The target is a DNA-binding helix-turn-helix (HTH) domain-containing protein from Acidobacteriota, and the binder is a nanobody, numbered sequentially along its chain. All structures and binding effects here come from computation, not experiment.

Target sequence: MKENFERLVEHLLAGNIFLEEAIEVLERSMIVRTLERTAGNQCEAAKRLGIHRNTLQKKLVSYGLANGRGRARRRPAKGQGRPRKPKSGAA

Starting design: QVKLEESGGGLVQAGGSLRLSCAASGSTILIRYIGWFRQAPGKEREFVADISGEGVITYYADSVKGRFTIYRDNYKNTVYLQMNSLKPEDTAVYYCNAETVRAGAEYWGQGTQVTVSS

In silico complex, binder last:
Amino acid sequence: MKENFERLVEHLLAGNIFLEEAIEVLERSMIVRTLERTAGNQCEAAKRLGIHRNTLQKKLVSYGLANGRGRARRRPAKGQGRPRKPKSGAA
Amino acid sequence: QVKLEESGGGLVQAGGSLRLSCAASGSTILIRYIGWFRQAPGKEREFVADISGEGVITYYADSVKGRFTIYRDNYKNTVYLQMNSLKPEDTAVYYCNAETVRAGAEYWGQGTQVTVSS
Repeated sequence: MKENFERLVEHLLAGNIFLEEAIEVLERSMIVRTLERTAGNQCEAAKRLGIHRNTLQKKLVSYGLANGRGRARRRPAKGQGRPRKPKSGAA
Repeated sequence: QVKLEESGGGLVQAGGSLRLSCAASGSTILIRYIGWFRQAPGKEREFVADISGEGVITYYADSVKGRFTIYRDNYKNTVYLQMNSLKPEDTAVYYCNAETVRAGAEYWGQGTQVTVSS
């Protein structure tokens, strides 16, 4: 749908979203939804995405998706001992 | 930037249930992961659960697996934490947290108190 795509682009620009950020969001969404549809089969997901399996694996690592641990992350090296303080005065 | 507002905390007896809500607003399309941490008095803040921005991939701390479920509303920018079989050791302030794609920026809610009495 050309109209929907154009509205997405305008929304991204209005939100001051950087090009690299928009690319990551799109790639993550396509990868994650394709993996869901292939029940986690990375070979089949890579085929559907039109990329090599090794490329998919690198993107999974880069986006923090490779081990299924989510964003807390693979338990950062500073881990549970490093406080993640609520932002004082955050808007 | 992303703003997070928690609700649903309260006082509950051991064995009971609560559902926490985290409403996200702002640049929510940039959310890479959103979820929950908690901090009891005098203890370090600890991870509880998160869900990917797409709503597909979840992860849980071992201490809550099987009792807590994270999910999102398909129609809202709201993430829920269903907490079942609550124990006194679950007593803490629960913070919603979102990590975005923008240079690893993180955003935190104000926290909501959960108190589990024996």

The starting design, our first reference, lays its CDR1 and CDR2 against a target helix. Binder R32 forms a salt bridge with target E24, and binder E54 with target R28, while binder V56 and I57 cover target V32. Binder Y33 hydrogen-bonds to the backbone of target G64. In CDR3, R102 pairs with target E21, and framework residues meet the target's basic tail.

## Design 1

I to L at position 57 in CDR2, with A to R at position 105 in CDR3, ranks about the same as the reference. Binder L57 keeps the contact with target V32 but loses target L65 as the binder shifts. Neither residue at 105 engages the target steadily. The changes are not kept.

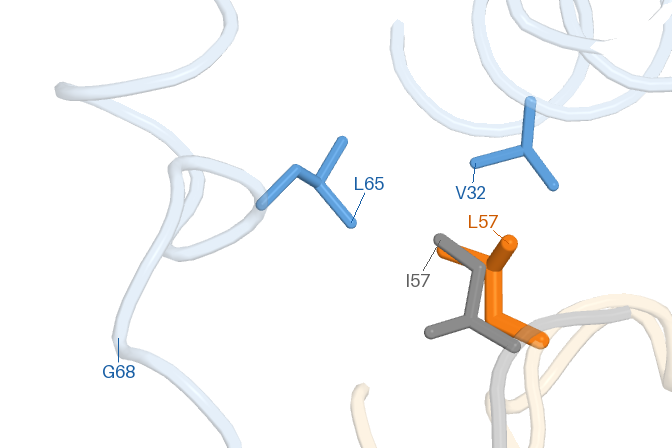
I to L at position 57 beside target V32, L65 and G68, with the old side chain gray, the new one orange and target residues blue. Only one of the repeated predictions is pictured each time, with dashes for its possible hydrogen bonds; only those that persist from model to model count as bonds in the text.

## Design 2

A to F at position 103 in CDR3 leaves predicted binding essentially unchanged. Neither side chain makes a lasting target contact, so the ring apparently has nothing to cover. The reference stands.

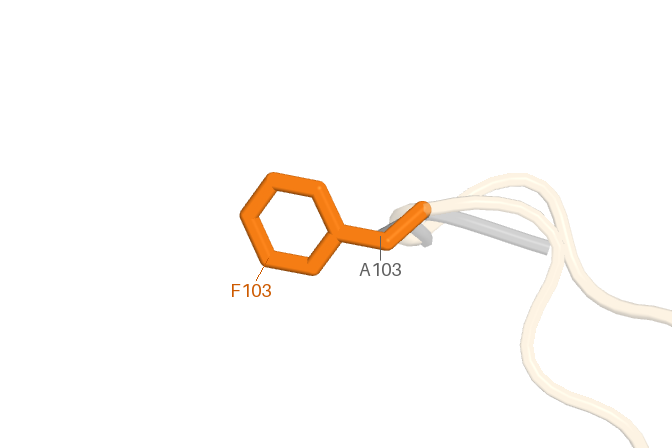
A to F at position 103, with no target residue near enough to be drawn.

## Design 3

Y to F at position 59 in CDR2 and V to L at position 101 in CDR3 give no clear predicted gain or loss. Binder residue 59 moves from target R69 and G70 to N67 and G68. Binder L101 still meets target E21 and E24 but leaves V25. Neither change is kept.

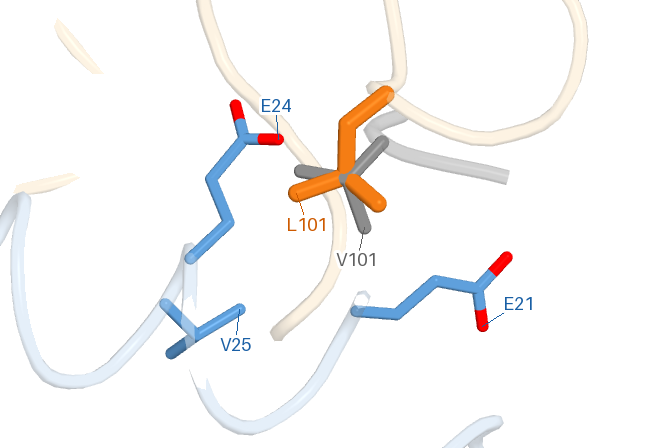
V to L at position 101 near target E21, E24 and V25.

## Design 4

Y to P at position 33 in CDR1, with R to E at position 102, ranks far worse, and the binder cannot be placed reliably. Proline cannot reproduce the tyrosine's side-chain hydrogen bond to target G64, and glutamate puts a negative charge where arginine paired with target E21. Either could be responsible, and both are dropped.

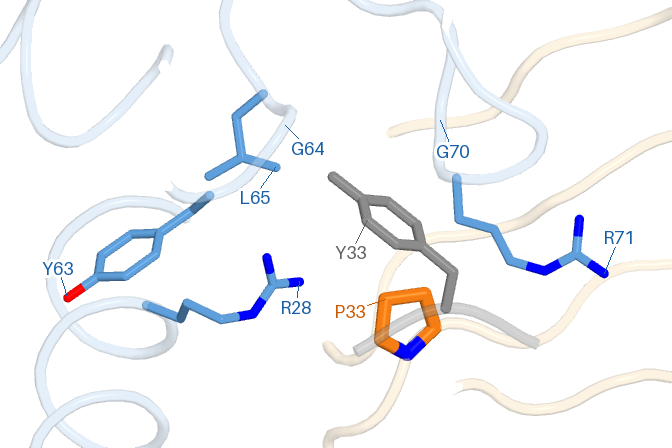
Y to P at position 33, laid onto the earlier design's pose, near target Y63, G64 and L65.

## Design 5

R to K at position 32 in CDR1 is expected to leave affinity much as it is. Lysine keeps the backbone hydrogen bond to target R28. It loses the salt bridge to target E24 but also the close approach to R28's positive charge, and these effects may cancel. Arginine stays.

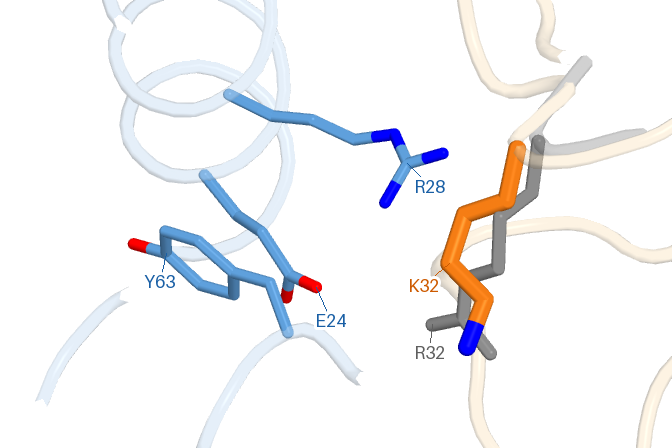
R to K at position 32 among target E24, R28 and Y63.

## Design 6

Y to K at position 33 gives a large predicted gain and becomes the reference. Lysine preserves the hydrogen bond to the backbone of target G64, whose carbonyl suits an amino group, and lies against target R74 instead of L65. The binder resettles, bringing its S52 to target L65 and its R32 to target Y63. This new seating may outweigh the like charges of binder K33 and target R74.

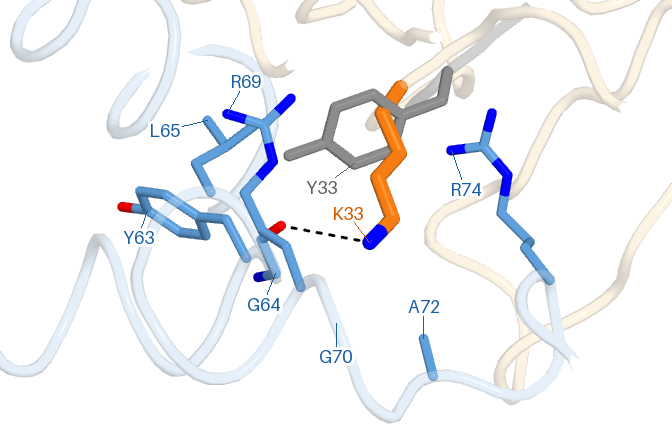
Y to K at position 33 near target G64, L65 and R74.

## Design 7

With Y to S at position 59 and R to A at position 102, the design is a poorer predicted binder. Residue 59 only grazes the target in either form. Binder A102 gives up the salt bridge to target E21 and the hydrogen bond to the backbone of target N16. That seems the likelier cost, though it is not isolated. Both changes are discarded.

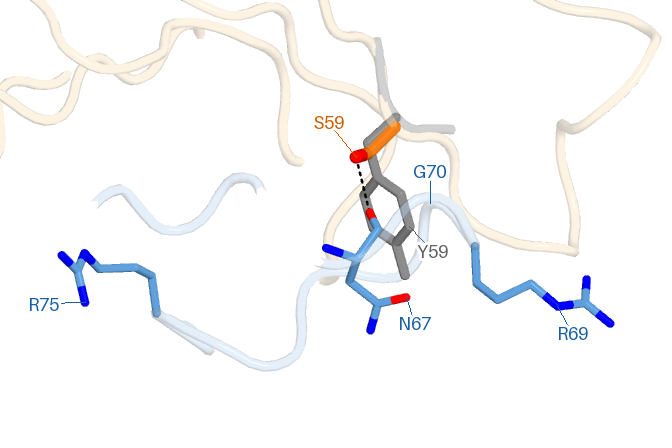
Y to S at position 59 near target N67, R69 and G70.

## Design 8

L to K at position 30 in CDR1 and D to E at position 50 in CDR2 bring a large predicted loss, with no dependable placement. In the reference, binder L30 rests on target I17 and binder D50 pairs with target R74. Lysine may suit the hydrophobic spot poorly, or the longer acid may misplace its charge. The reference holds.

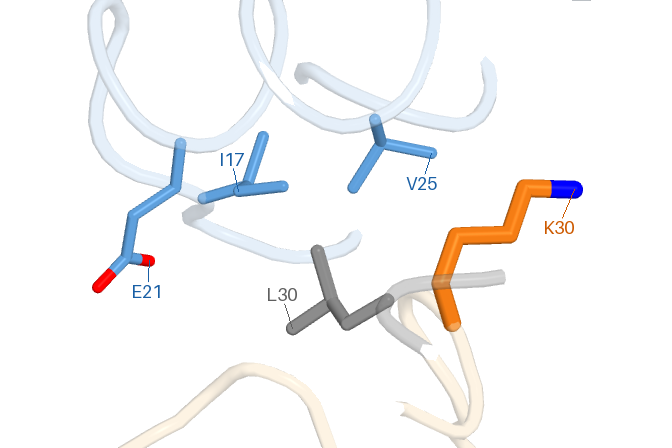
L to K at position 30 near target I17, E21 and V25.

## Design 9

E to D at position 54 in CDR2, together with V to I at position 101, ranks far worse and leaves the binding mode uncertain. Binder E54 lies along target R28, S29 and V32, and the shorter aspartate may not reach its salt bridge with R28. Added bulk at 101, beside target E21 and E24, could also matter, although leucine was tolerated in design 3. Neither is kept.

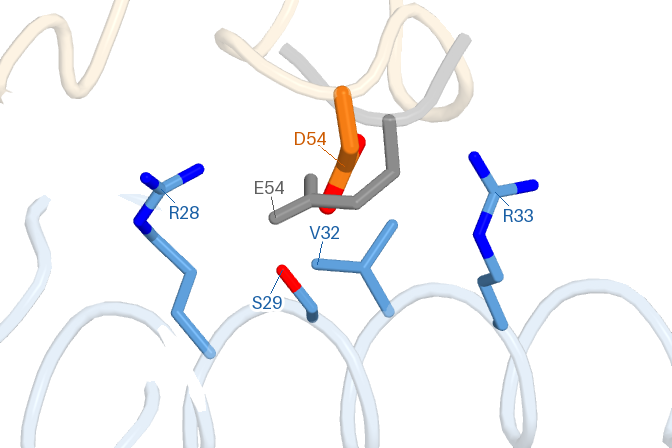
E to D at position 54 beside target R28, S29, V32 and R33.

## Design 10

I to F at position 31 in CDR1 is expected to reduce affinity. Both residues hydrogen-bond to target R28 through their own backbone. The binder moves, but the contacts do not explain the loss. Isoleucine stays.

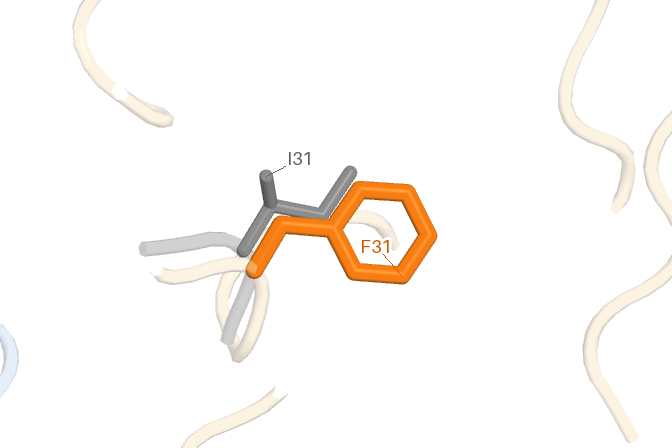
I to F at position 31, with no target residue close enough to show.

## Design 11

K to R at position 33 ranks worse than the reference. Arginine loses the hydrogen bond to target G64 and lies against the positive target R69 instead of R74, while binder S52 leaves target L65. Positive charge alone apparently does not reproduce the lysine's fit, so lysine is retained.

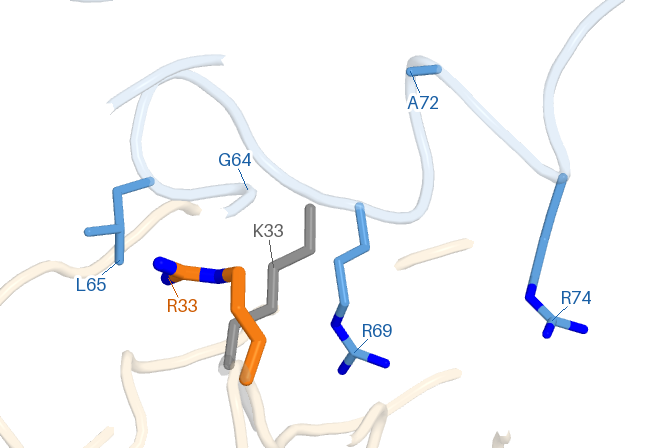
K to R at position 33 near target G64, R69 and R74.

## Design 12

I to L at position 57, this time alone, makes a better predicted binder and the new reference. Leucine keeps the hydrophobic contacts with target V32 and L65, and its backbone gains a hydrogen bond to target R71 as the binder adjusts. The neutral result in design 1 came with Y33 and R105 in the binder, so the benefit may depend on context.

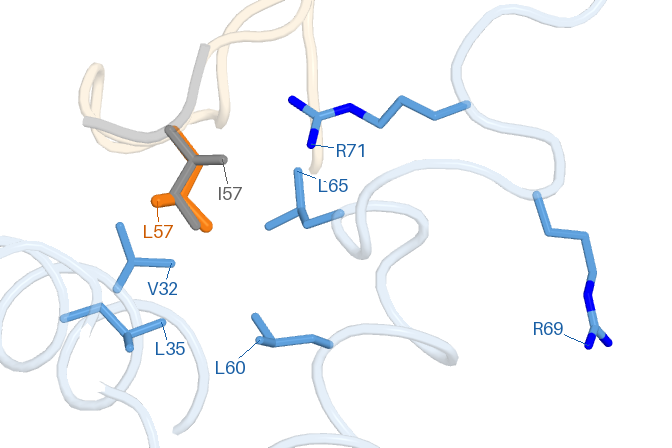
I to L at position 57 among target V32, L35, L65 and R71.

## Design 13

E to M at position 99 and V to A at position 101, both in CDR3, are together expected to enhance affinity, and both are carried forward. Binder M99 trades a salt bridge with target R75 for faint contact with target Y63 and R74. Binder A101 now only brushes target E21 and E24, while binder R102 gains target F18. The smaller residue may help the loop settle, but neither change can be credited separately.

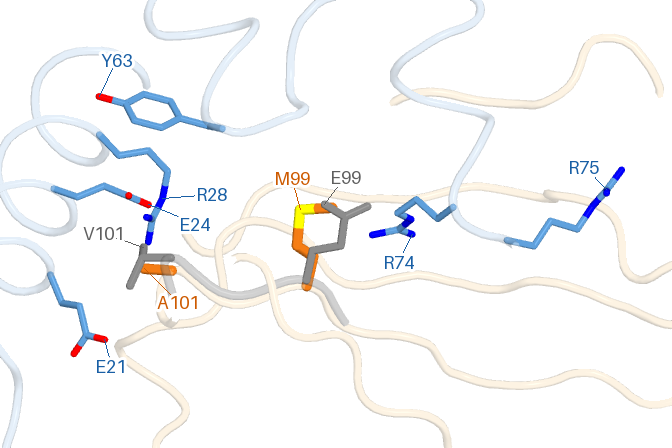
V to A at position 101 and E to M at position 99, near target E21, E24, Y63, R74 and R75.

## Design 14

A large predicted loss follows L to F at position 57. The ring reaches target L35 and keeps L65, but the contact with target V32 and the backbone hydrogen bond to target R71 disappear. Binder D50 also stops lying against R71. The aromatic side chain seems too bulky to preserve this arrangement, and leucine stays.

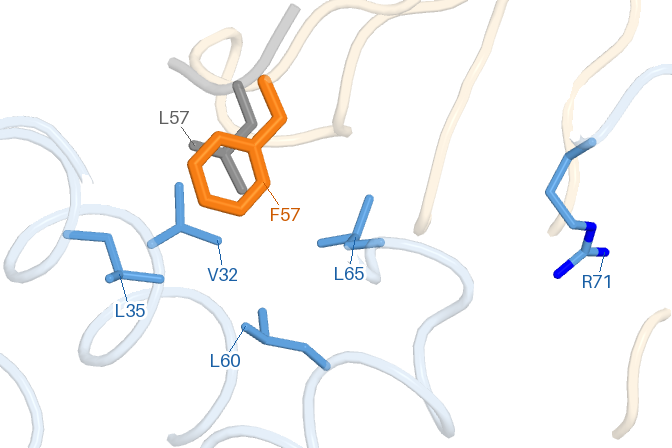
L to F at position 57 among target V32, L35, L65 and R71.

## Design 15

K to R at position 33, now on the updated reference, ranks far worse. Here arginine keeps the hydrogen bond to target G64, but sits against target L65 and near the positive R71. Binder L57 and Y59 lose their hydrogen bonds to target R71 and G68. In both arginine designs, residue 33 leaves target R74 and the binder moves, suggesting that the larger head group disturbs the fit. Lysine remains.

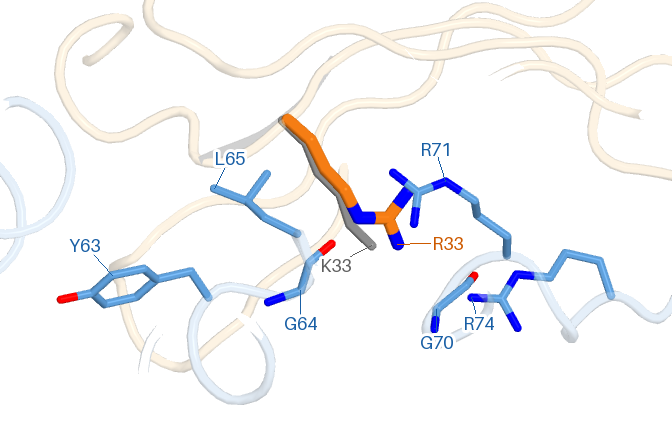
K to R at position 33 near target G64, L65, R71 and R74.

## Design 16

D to P at position 50 with V to I at position 56, both in CDR2, yields a much poorer predicted binder. Proline forfeits the salt bridges to target R71 and R74. Binder I56 keeps target V32 and E36 and adds R33, while binder L57 loses target L65. The missing acid is the more plausible cause, though it is not tested alone. Both changes are dropped.

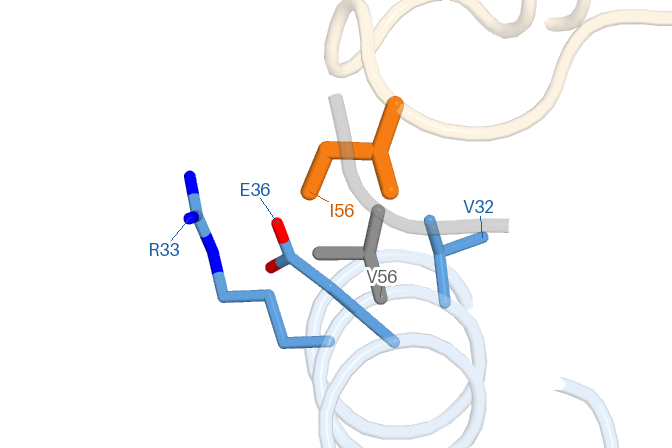
V to I at position 56 beside target V32, R33 and E36.

## Design 17

R to K at position 32, on the current reference, is expected to reduce affinity sharply. Lysine keeps target Y63 and lies against R28, but loses the salt bridge to target E24. The same loss was tolerated in design 5, so this arrangement may rely more on arginine's reach. Arginine is retained.

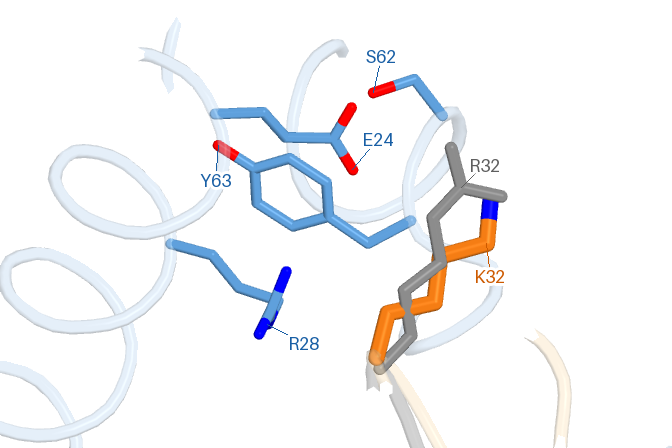
R to K at position 32 near target E24, R28 and Y63.

## Design 18

L to W at position 57 and T to Y at position 58 produce a large predicted loss. Binder W57 spreads over target V32, L35, L65, R71 and A72, but lacks the backbone hydrogen bond to R71. Binder Y58 finds no stable contact, and binder F37, F47 and D50 lose packing against the target. As in design 14, bulk at 57 may displace its neighbors, although Y58 could contribute. Neither change is kept.

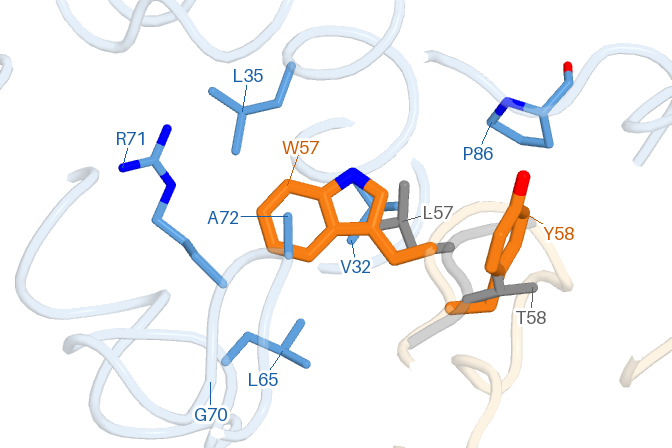
L to W at position 57 and T to Y at position 58, with the old binder laid onto the new pose, near target V32, L35, L65 and R71.

## The final design

The best overall is design 13, which carries Y to K at position 33, I to L at position 57, E to M at position 99 and V to A at position 101. It ranks far better than the start, and its interface is predicted with confidence.

Final sequence: QVKLEESGGGLVQAGGSLRLSCAASGSTILIRKIGWFRQAPGKEREFVADISGEGVLTYYADSVKGRFTIYRDNYKNTVYLQMNSLKPEDTAVYYCNAMTARAGAEYWGQGTQVTVSS

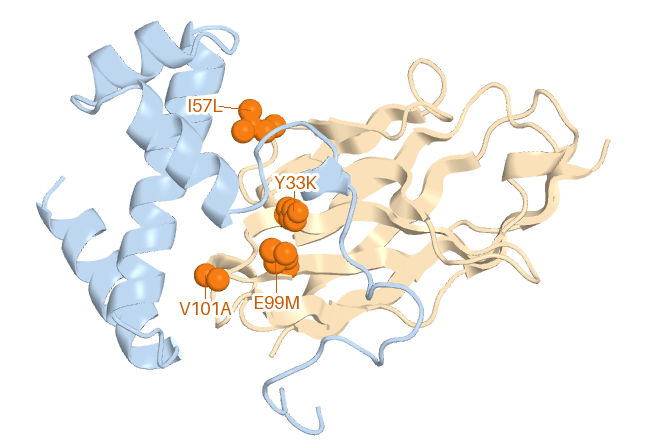
The whole final complex, target pale blue and binder pale orange, with side chains that differ from the start as orange spheres.

## What this target wants

The predictions favor a binder that matches the charges along the target's helix while holding the loop from G64 to R74. The clearest preferences are lysine at binder position 33, bonded to the backbone of target G64; leucine at 57, against target V32 and L65; and arginine at 32, reaching target E24.

They also support keeping binder D50 against target R71 and R74, binder E54 against target R28, binder R102 against target E21, and a hydrophobic residue at 30 against target I17, although these positions were changed only in pairs. Methionine at 99 and alanine at 101 are favored as a combination.

The predictions argue against aromatic bulk at 31 or 57, arginine at 33, and shortening or removing the charged side chains that form the central salt bridges. Larger residues at 103 and 105, which miss the target, show no predicted benefit. Even a conservative swap needs reassessing once the binder has shifted.